# Side-chain swaps in an antibody Fv against neocarzinostatin

Target, neocarzinostatin: MQRNSVRALCVLGGATAVATALAFPQIAAASPSPSISATPSTGLTDGTVVTATVNGFTAGGTVQVSECAIPSAGLIVCDKSQVARITTDATGSASTTVTARKSFTGYTLDGTQWGPVDCPTVPGGCLIGAVDQPVTVHVGVPISFQ

Starting Fv, numbered sequentially along each chain: VH: EVQLVESGGGLVQPGGSLRLSCAASGFNLDGYNIHWVRQAPGKGLEWVGWIVALTKVIDYADSVKGRFTISADTSKNTAYLQMNSLRAEDTAVYYCARINEITSYWGQGTLVTVSS VL: DIQMTQSPSSLSASVGDRVTITCRASQDINIWLAWYQQKPGKAPKLLIYSASRLQSGVPSRFSGSGSGTDFTLTISSLQPEDFATYYCQQYDDNVATFGQGTKVEIK

Predicted structure:
């Protein structure tokens, strides 16, 4: 019988499929989408230590967290001098710290040096970014300096 | 898997308006940059504009500034291209794409025809 | 907006030929240039990024070179599947731009 299976996705804000083997065997619990948060994220000064928390990555996977910017169309550049390399827990989550700088040398996702980033002047400002390894997902959270 | 699907193309008269959608699946739109690129029949690629969801930066090619507006609705995982004051030279297949320096993912495109 | 000028607009070549396509930017774009391949009815495919870096899965017969304003895509030994249109694209600026394209046709 499909009644309980049919309703499951609307109800599943975090619960249950009773449907089995048959027509709807296994709706795996949806993984949360990869995300990152940072505290503090505003009012920063050069050298402020920011706590970054990632969620929704592959469980047990490696994530690199660093300060980044988007200086032009199609480029993401990150500070490679202060990369936190962390391993996510069974839920795909982890926390680390990043020292936020008002300026840094930016490197593309493939490791090529781009040039100097100045957070007050780069379009959209700087952000704390996270990438999985190998890079298939990148997420970020804006930060702003006084 | 990463997918982008454009929709909303069709026939419209000069001076008219049309809204294109770019539905994303396999990733969260709010973490990425979405580009709009168009191609007139038998012609080359023309970059239209982009949105950086994280920083709210939006930029446009000179040819469309003031007429086109890019937006995104993260709750629907969809980017939009609102096209106003359409001209015959806006006739093209419109692509949305997720691009960075090392990867690009493109939709199939949607045709917009601006003709009397 | 930065103008990208490709040369030639089209060329005819035979399987096995060495093909060279050039792209000139209207201002210094450093190495922030990509090359795309497009076949009829298909979306473009990224071949080369950062002027010279091959995208994963792209055959080694493709190579890119250049910096500043002058860039080159080379196909060392043209294969049947390489007959397509090729575009350069700069991404040094907040507004990206494509070259007008180079159509590579069978001779």
């Amino acid at each position: 019988m499909q009644r309980n299976s049919v309703r499951a996705l609307c109800v599943l804000g975090g619960a249950t499929a009773v449907a089995t083997a048959l027509a709807f065997p296994q709706i795996a619990a949806a993984s949360p989408s990869p995300s990152i948060s940072a505290t503090p994220s505003t009012g920063l000064t050069d050298g402020t230590v920011v706590t970054a928390t990632v969620n929704g990555f592959t469980a047990g996977g490696t994530v690199q967290v660093s300060e980044c910017a988007i200086p032009s169309a199609g480029l993401i550049v990150c500070d490679k001098s202060q990369v936190a390399r962390i391993t996510t827990d069974a839920t795909g989550s982890a926390s680390t710290t990043v020292t936020a700088r008002k300026s840094f040398t930016g490197y593309t996702l493939d490791g090529t040096q781009w040039g100097p980033v100045d957070c007050p002047t780069v379009p959209g400002g700087c952000l704390i970014g996270a990438v999985d390894q190998p890079v298939t997902v990148h997420v970020g959270v804006p930060i702003s300096f006084q | 898997e990463v997918q982008l699907v454009e929709s909303g193309g069709g026939l419209v008269q000069p001076g008219g308006s049309l809204r294109l959608s770019c539905a994303a699946s396999g990733f969260n739109l709010d973490g990425y940059n979405i580009h709009w690129v168009r191609q007139a029949p038998g012609k080359g690629l023309e970059w239209v504009g982009w949105i950086v969801a994280l920083t709210k930066v939006i930029d446009y090619a000179d040819s469309v500034k003031g007429r086109f507006t890019i937006s995104a609705d993260t709750s629907k995982n969809t980017a939009y291209l609102q096209m106003n004051s359409l001209r015959a030279e806006d006739t093209a297949v419109y692509y949305c794409a997720r691009i960075n320096e090392i990867t690009s993912y493109w939709g199939q495109g949607t045709l917009v025809t601006v003709s009397s | 907006d930065i103008q990208m000028t490709q040369s030639p607009s089209s060329l005819s070549a035979s399987v096995g030929d060495r093909v060279t396509i050039t792209c000139r930017a209207s201002q210094d774009i450093n190495i922030w240039l990509a090359w795309y391949q497009q076949k009829p009815g298909k979306a473009p495919k990224l071949l080369i990024y950062s002027a010279s870096r091959l995208q994963s899965g792209v055959p080694s017969r493709f190579s890119g070179s250049g910096s500043g304003t002058d860039f080159t895509l080379t196909i060392s030994s043209l294969q049947p599947e390489d007959f397509a249109t090729y575009y350069c694209q700069q991404y040094d600026d907040n507004v990206a731009t494509f070259g007008q394209g180079t159509k590579v046709e069978i001779k």

All the structures and binding outcomes described here were computed, and none was measured.

## Design 1: heavy I99G/light N94Y

Heavy I99G/light N94Y gave a far worse predicted binder than the start, which remained the current lead. Heavy I99 in CDR-H3 had only grazed target G74, and light N94 in CDR-L3 had brushed target P71, S72, A73 and P123. The variant could not be placed reliably on the target. Such faint contacts did not explain the loss, and neither swap could be blamed alone.

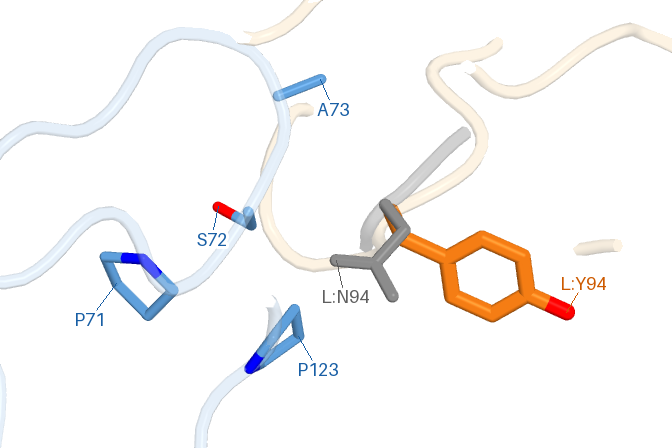
Light N94Y laid onto the earlier pose, with the old side chain gray, the new one orange, and target P71, S72, A73 and P123 blue. Only one of the repeated predictions is pictured each time, with dashes for its possible hydrogen bonds; the text counts only contacts that most of the models share.

## Design 2: light D93N

Relative to the current lead, light D93N made the modelled interaction neither stronger nor weaker, and it was not kept. Both versions of this CDR-L3 residue formed a backbone-to-backbone hydrogen bond with target A73. That bond needs no side-chain charge, which probably explained the tolerance.

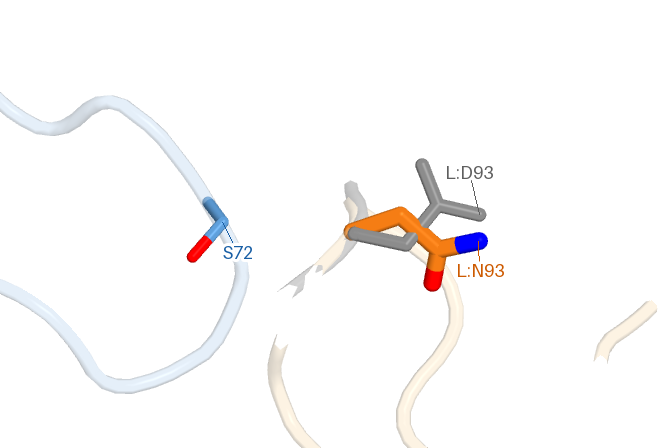
Light D93N beside target S72.

## Design 3: heavy L54Y/E101G

With heavy L54Y/E101G, the Fv was predicted to bind far worse, and the pair was dropped. Heavy L54 in CDR-H2 had rested against target G140. Heavy E101 in CDR-H3 had lain against target L75, T108 and L109 and hydrogen-bonded to the backbone of G74, I76 and L109. No dependable pose emerged afterward. Glycine may have stripped away packing and loosened the loop, or tyrosine may have crowded its site.

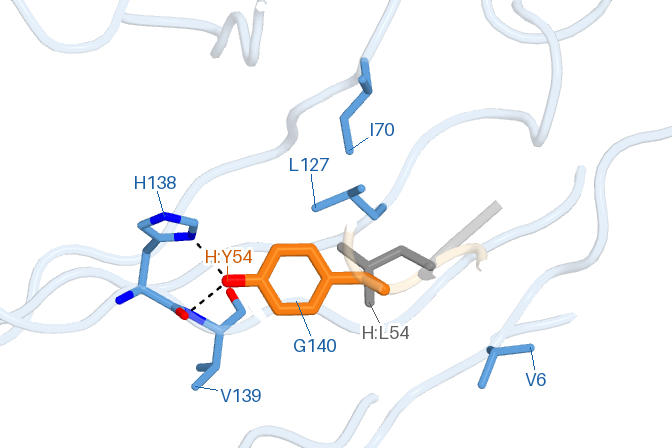
Heavy L54Y near target I70, L127, H138, V139 and G140.

## Design 4: heavy T55G

Swapping in heavy T55G left a weaker predicted binder, so threonine stayed. This CDR-H2 residue had packed against target G124, whereas glycine held no lasting contact. The pose shifted: heavy Y32 gained target V139, and heavy L54 lost target G140. The threonine may therefore have helped to seat its loop.

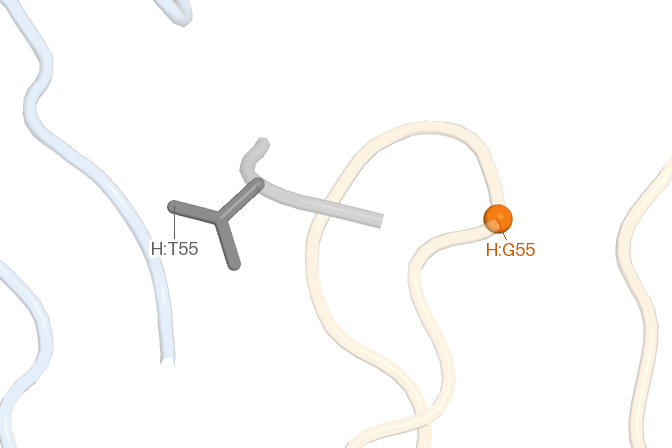
Heavy T55G, with the old binder laid onto the new pose and no target residue near enough to draw.

## Design 5: heavy N28H

The model suggested that heavy N28H had little effect on recognition, and the current lead stood. In CDR-H1, asparagine had both touched and hydrogen-bonded to target S33. Histidine kept only the packing, which suggested that the bond was worth little, as is common when water can replace a partner.

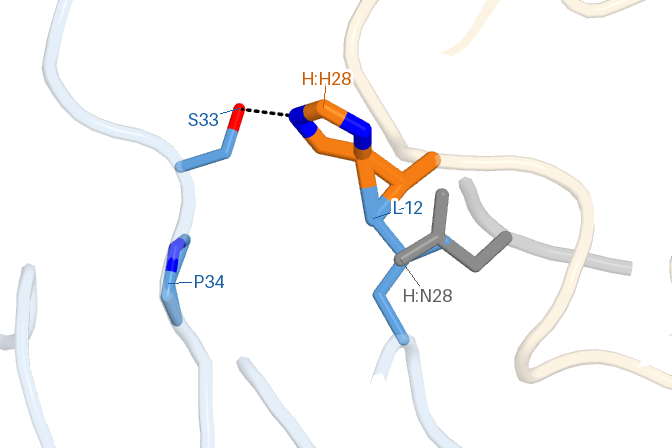
Heavy N28H with target L12, S33 and P34.

## Design 6: light W32Q

With light W32Q in place, computed binding was far weaker than for the current lead, and the swap was discarded. The CDR-L1 tryptophan had packed against target L75, T108 and W114, and the glutamine variant found no convincing pose. A broad, rigid ring can cover several neighbours at once, which a smaller, flexible amide probably could not do.

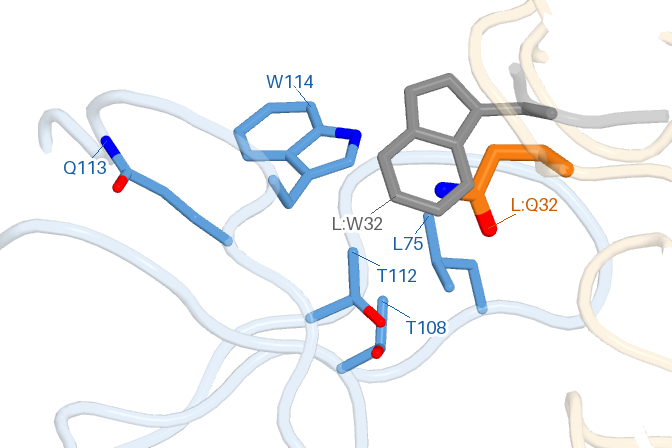
Light W32Q facing target L75, T108 and W114.

## Design 7: light I31L

Light I31L brought no real change in predicted binding and was not adopted. This CDR-L1 isoleucine had only skimmed target T112, and leucine made no consistent contact. Although next to light W32, the position seemed to offer little to lose.

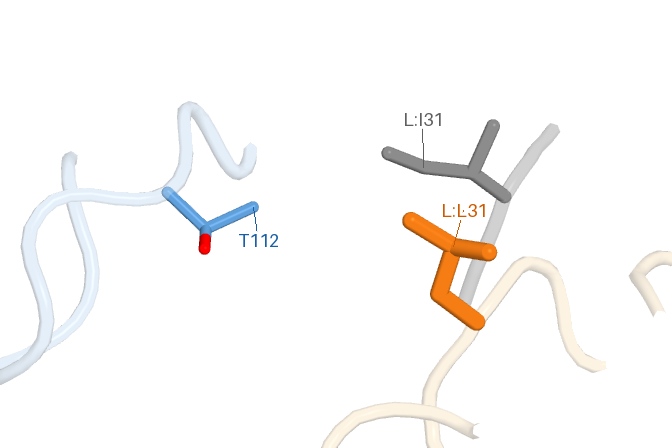
Light I31L near target T112.

## Design 8: heavy T55W

Compared with the current lead, heavy T55W weakened the modelled interaction, so threonine again stayed. Where threonine had touched only target G124, tryptophan hydrogen-bonded to that residue's backbone and spread across target G124, G125, L127, G140 and P142. Heavy N33 and H35 also gained bonds to the backbone of target A73.

These gains did not account for the outcome. However, heavy L54 lost its packing against target G140, just as it had with T55G. Both a tiny and a bulky replacement may have disturbed the seating of CDR-H2.

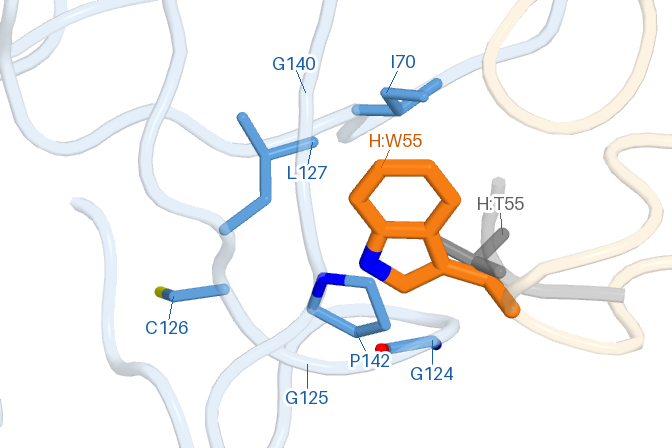
Heavy T55W among target G124, G125, L127, G140 and P142.

## Design 9: heavy E101D

As for heavy E101D, the Fv was predicted to bind about as well as before, and the current lead was unchanged. Aspartate kept the backbone bond with target G74 and the packing against L75, but lost glutamate's contacts with target I76, T108 and L109. Its negative charge also sat near that of target D110. Glutamate's full reach was apparently dispensable.

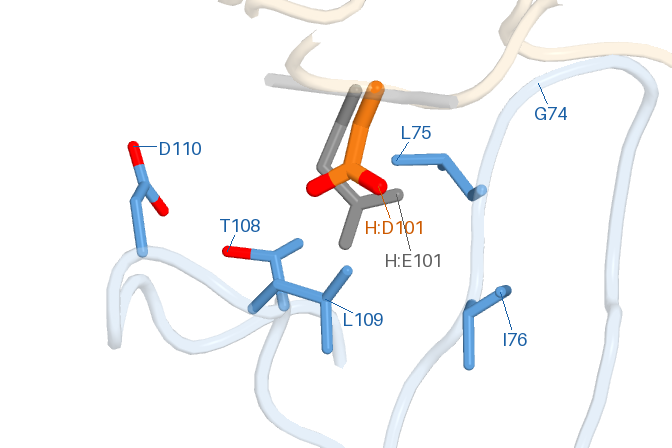
Heavy E101D with target G74, L75, I76, T108, L109 and D110.

## Design 10: heavy E101L/light Y91H

Introducing heavy E101L/light Y91H produced a weaker predicted binder, and neither swap was kept. Light Y91 in CDR-L3 had bonded to target S72 through its own backbone and, like heavy E101, had packed against target L75. The variant's pose was too uncertain to read. Leucine's lack of a polar tip or histidine's smaller ring could have mattered, but the pair did not separate them.

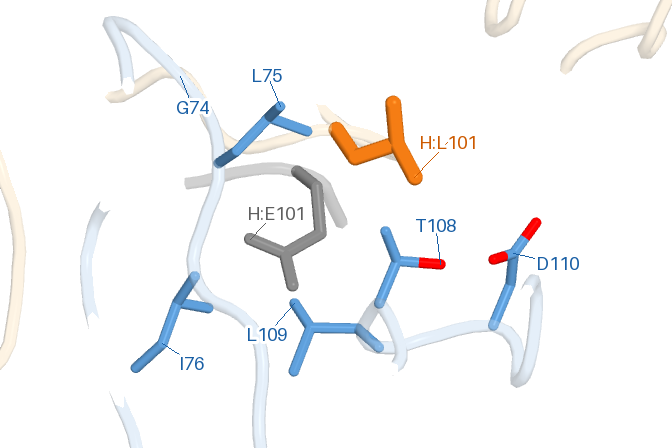
Heavy E101L with target G74, L75, I76, T108, L109 and D110.

## Design 11: heavy G31I

The model indicated that heavy G31I enhanced recognition, and this design became the current lead. Glycine in CDR-H1 had scarcely reached target H138, whereas isoleucine packed against target I76, L127, H138 and V139. The branched hydrocarbon probably filled an empty space and shielded this largely nonpolar patch from water.

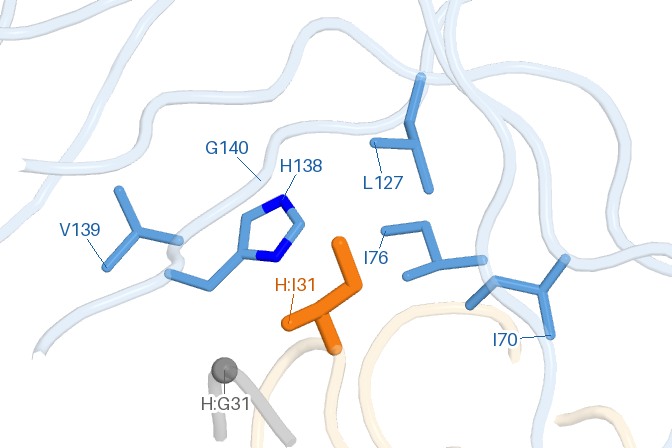
Heavy G31I beside target I76, L127, H138 and V139.

## Design 12: light D93N

With light D93N added to the new lead, expected binding was about the same, and the swap was again set aside. The backbone bond with target A73 persisted, as in design 2.

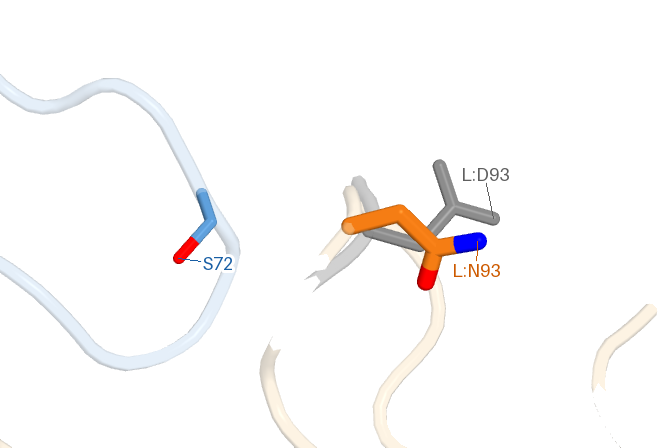
Light D93N next to target S72.

## Design 13: heavy N28Q/D30S

Heavy N28Q/D30S yielded a worse predicted binder and was dropped. In the current lead's CDR-H1, heavy N28 had only brushed target S33 and P34, and heavy D30 had grazed target V139. Glutamine packed against target S33, while serine held no stable contact. These small differences did not explain the decline or show which swap caused it.

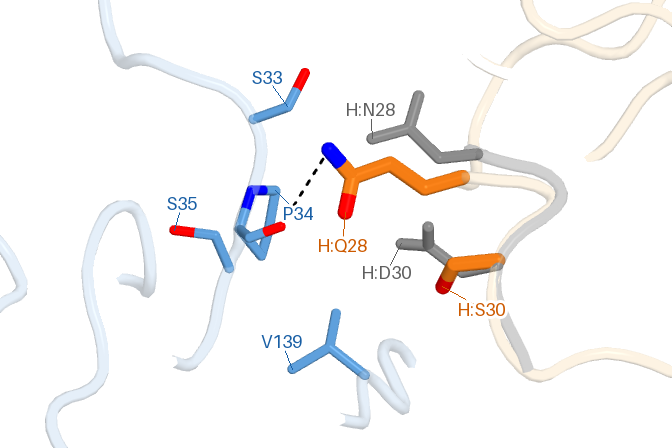
Heavy N28Q/D30S with target S33, P34, S35 and V139.

## Design 14: heavy Y32I

Against the current lead, heavy Y32I left the computed interaction about equally strong, so tyrosine stayed. This CDR-H1 residue had packed against target H138 and bonded to its backbone, while isoleucine hardly reached it. Heavy I31 also lost target I76, and heavy E101 lost its backbone bond with target G74, though heavy N28 regained its bond to target S33. The contacts did not reveal why these losses cost so little.

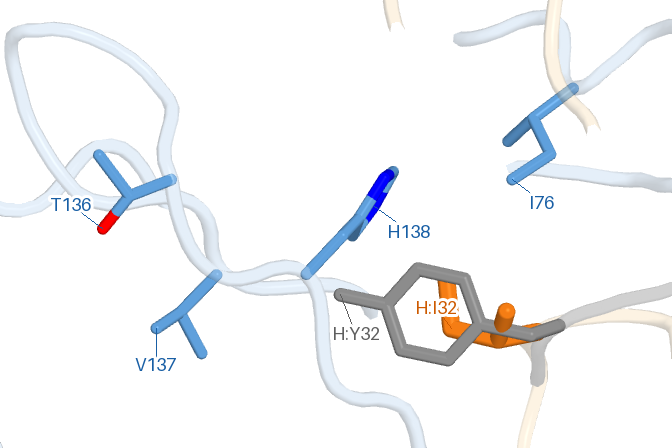
Heavy Y32I near target I76, T136, V137 and H138.

## Design 15: heavy E101N/light D93N

With heavy E101N/light D93N, the Fv ended up binding better in the model, and both swaps joined heavy G31I in the current lead. Heavy N101 kept the backbone bond with target G74 and the packing against L75 and T108. It gave up glutamate's contacts with target L109 and gained a hydrogen bond to target D110. Light N93 kept the backbone bond with target A73.

Light D93N alone had made no difference on the same lead, so heavy E101N was the likelier cause, although it was never tried alone. Unlike glutamate or aspartate, a neutral amide can donate a hydrogen bond to a nearby acid without being repelled.

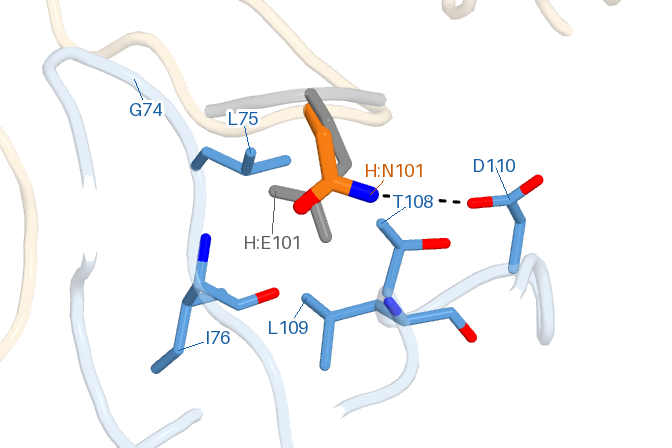
Heavy E101N with target G74, L75, I76, T108, L109 and D110.

## Design 16: heavy N33Q

Swapping in heavy N33Q made a stronger predicted binder, and it was carried forward. Asparagine in CDR-H1 had bonded only to the backbone of target G74. Glutamine bonded to the backbone of target S72, G74 and L75 and packed against I70, A73 and G74. Its extra methylene probably let the amide reach further into this loop. Elsewhere, heavy N28 gained a bond to target S33, and light Y91 gained packing against target G74.

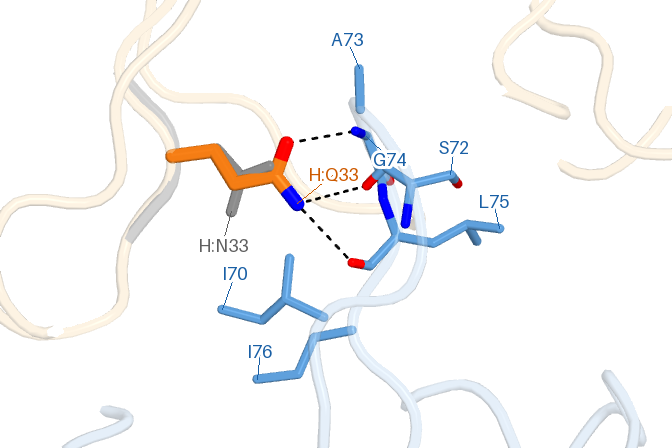
Heavy N33Q with target I70, S72, A73, G74, L75 and I76.

## What this target wants from a binder

The best design combined heavy G31I/N33Q/E101N with light D93N. It was predicted to bind far better than the start, and its interface was modelled with confidence.

Final sequence: VH: EVQLVESGGGLVQPGGSLRLSCAASGFNLDIYQIHWVRQAPGKGLEWVGWIVALTKVIDYADSVKGRFTISADTSKNTAYLQMNSLRAEDTAVYYCARINNITSYWGQGTLVTVSS VL: DIQMTQSPSSLSASVGDRVTITCRASQDINIWLAWYQQKPGKAPKLLIYSASRLQSGVPSRFSGSGSGTDFTLTISSLQPEDFATYYCQQYDNNVATFGQGTKVEIK

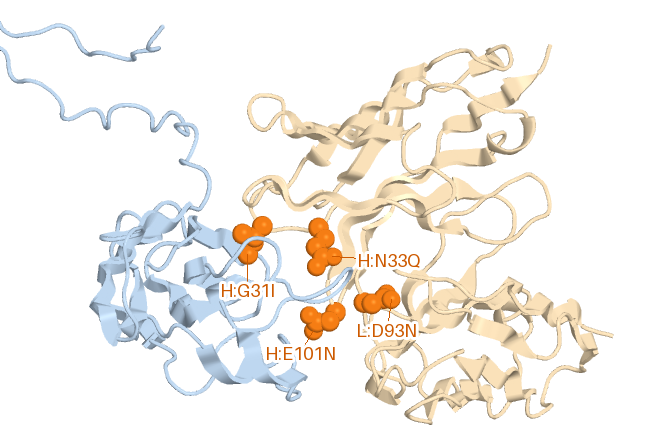
The whole final complex, with the target pale blue, the binder pale orange, and side chains that differ from the start as orange spheres.

The predictions favored a close grip on the target loop from I70 to I76. Glutamine at heavy 33 and asparagine at heavy 101 hydrogen-bonded to its backbone, while heavy H35, W50 and V52 and light Y91 packed around it. Light 93 bonded through its own backbone and accepted either aspartate or asparagine. At heavy 101, a neutral amide appeared preferable to an acid. Its bond to target D110 was absent from the final model, so removing the charge may have mattered more than that bond. Light R53, never varied, supplied a salt bridge to target D110.

The predictions also favored nonpolar bulk at particular sites: tryptophan at light 32 against target L75, T108 and W114, and isoleucine at heavy 31 against the target strand from H138 to G140. Heavy 28, heavy 32 and light 31 tolerated the single swaps tried.

They argued against trading light W32 for a smaller polar residue, and against glycine or tryptophan in place of heavy T55, even when contacts multiplied. Both pairs that put glycine into CDR-H3 fared far worse, and heavy E101L/light Y91H and heavy N28Q/D30S fared worse, so those combinations were best avoided, though no single swap within them was shown to be responsible.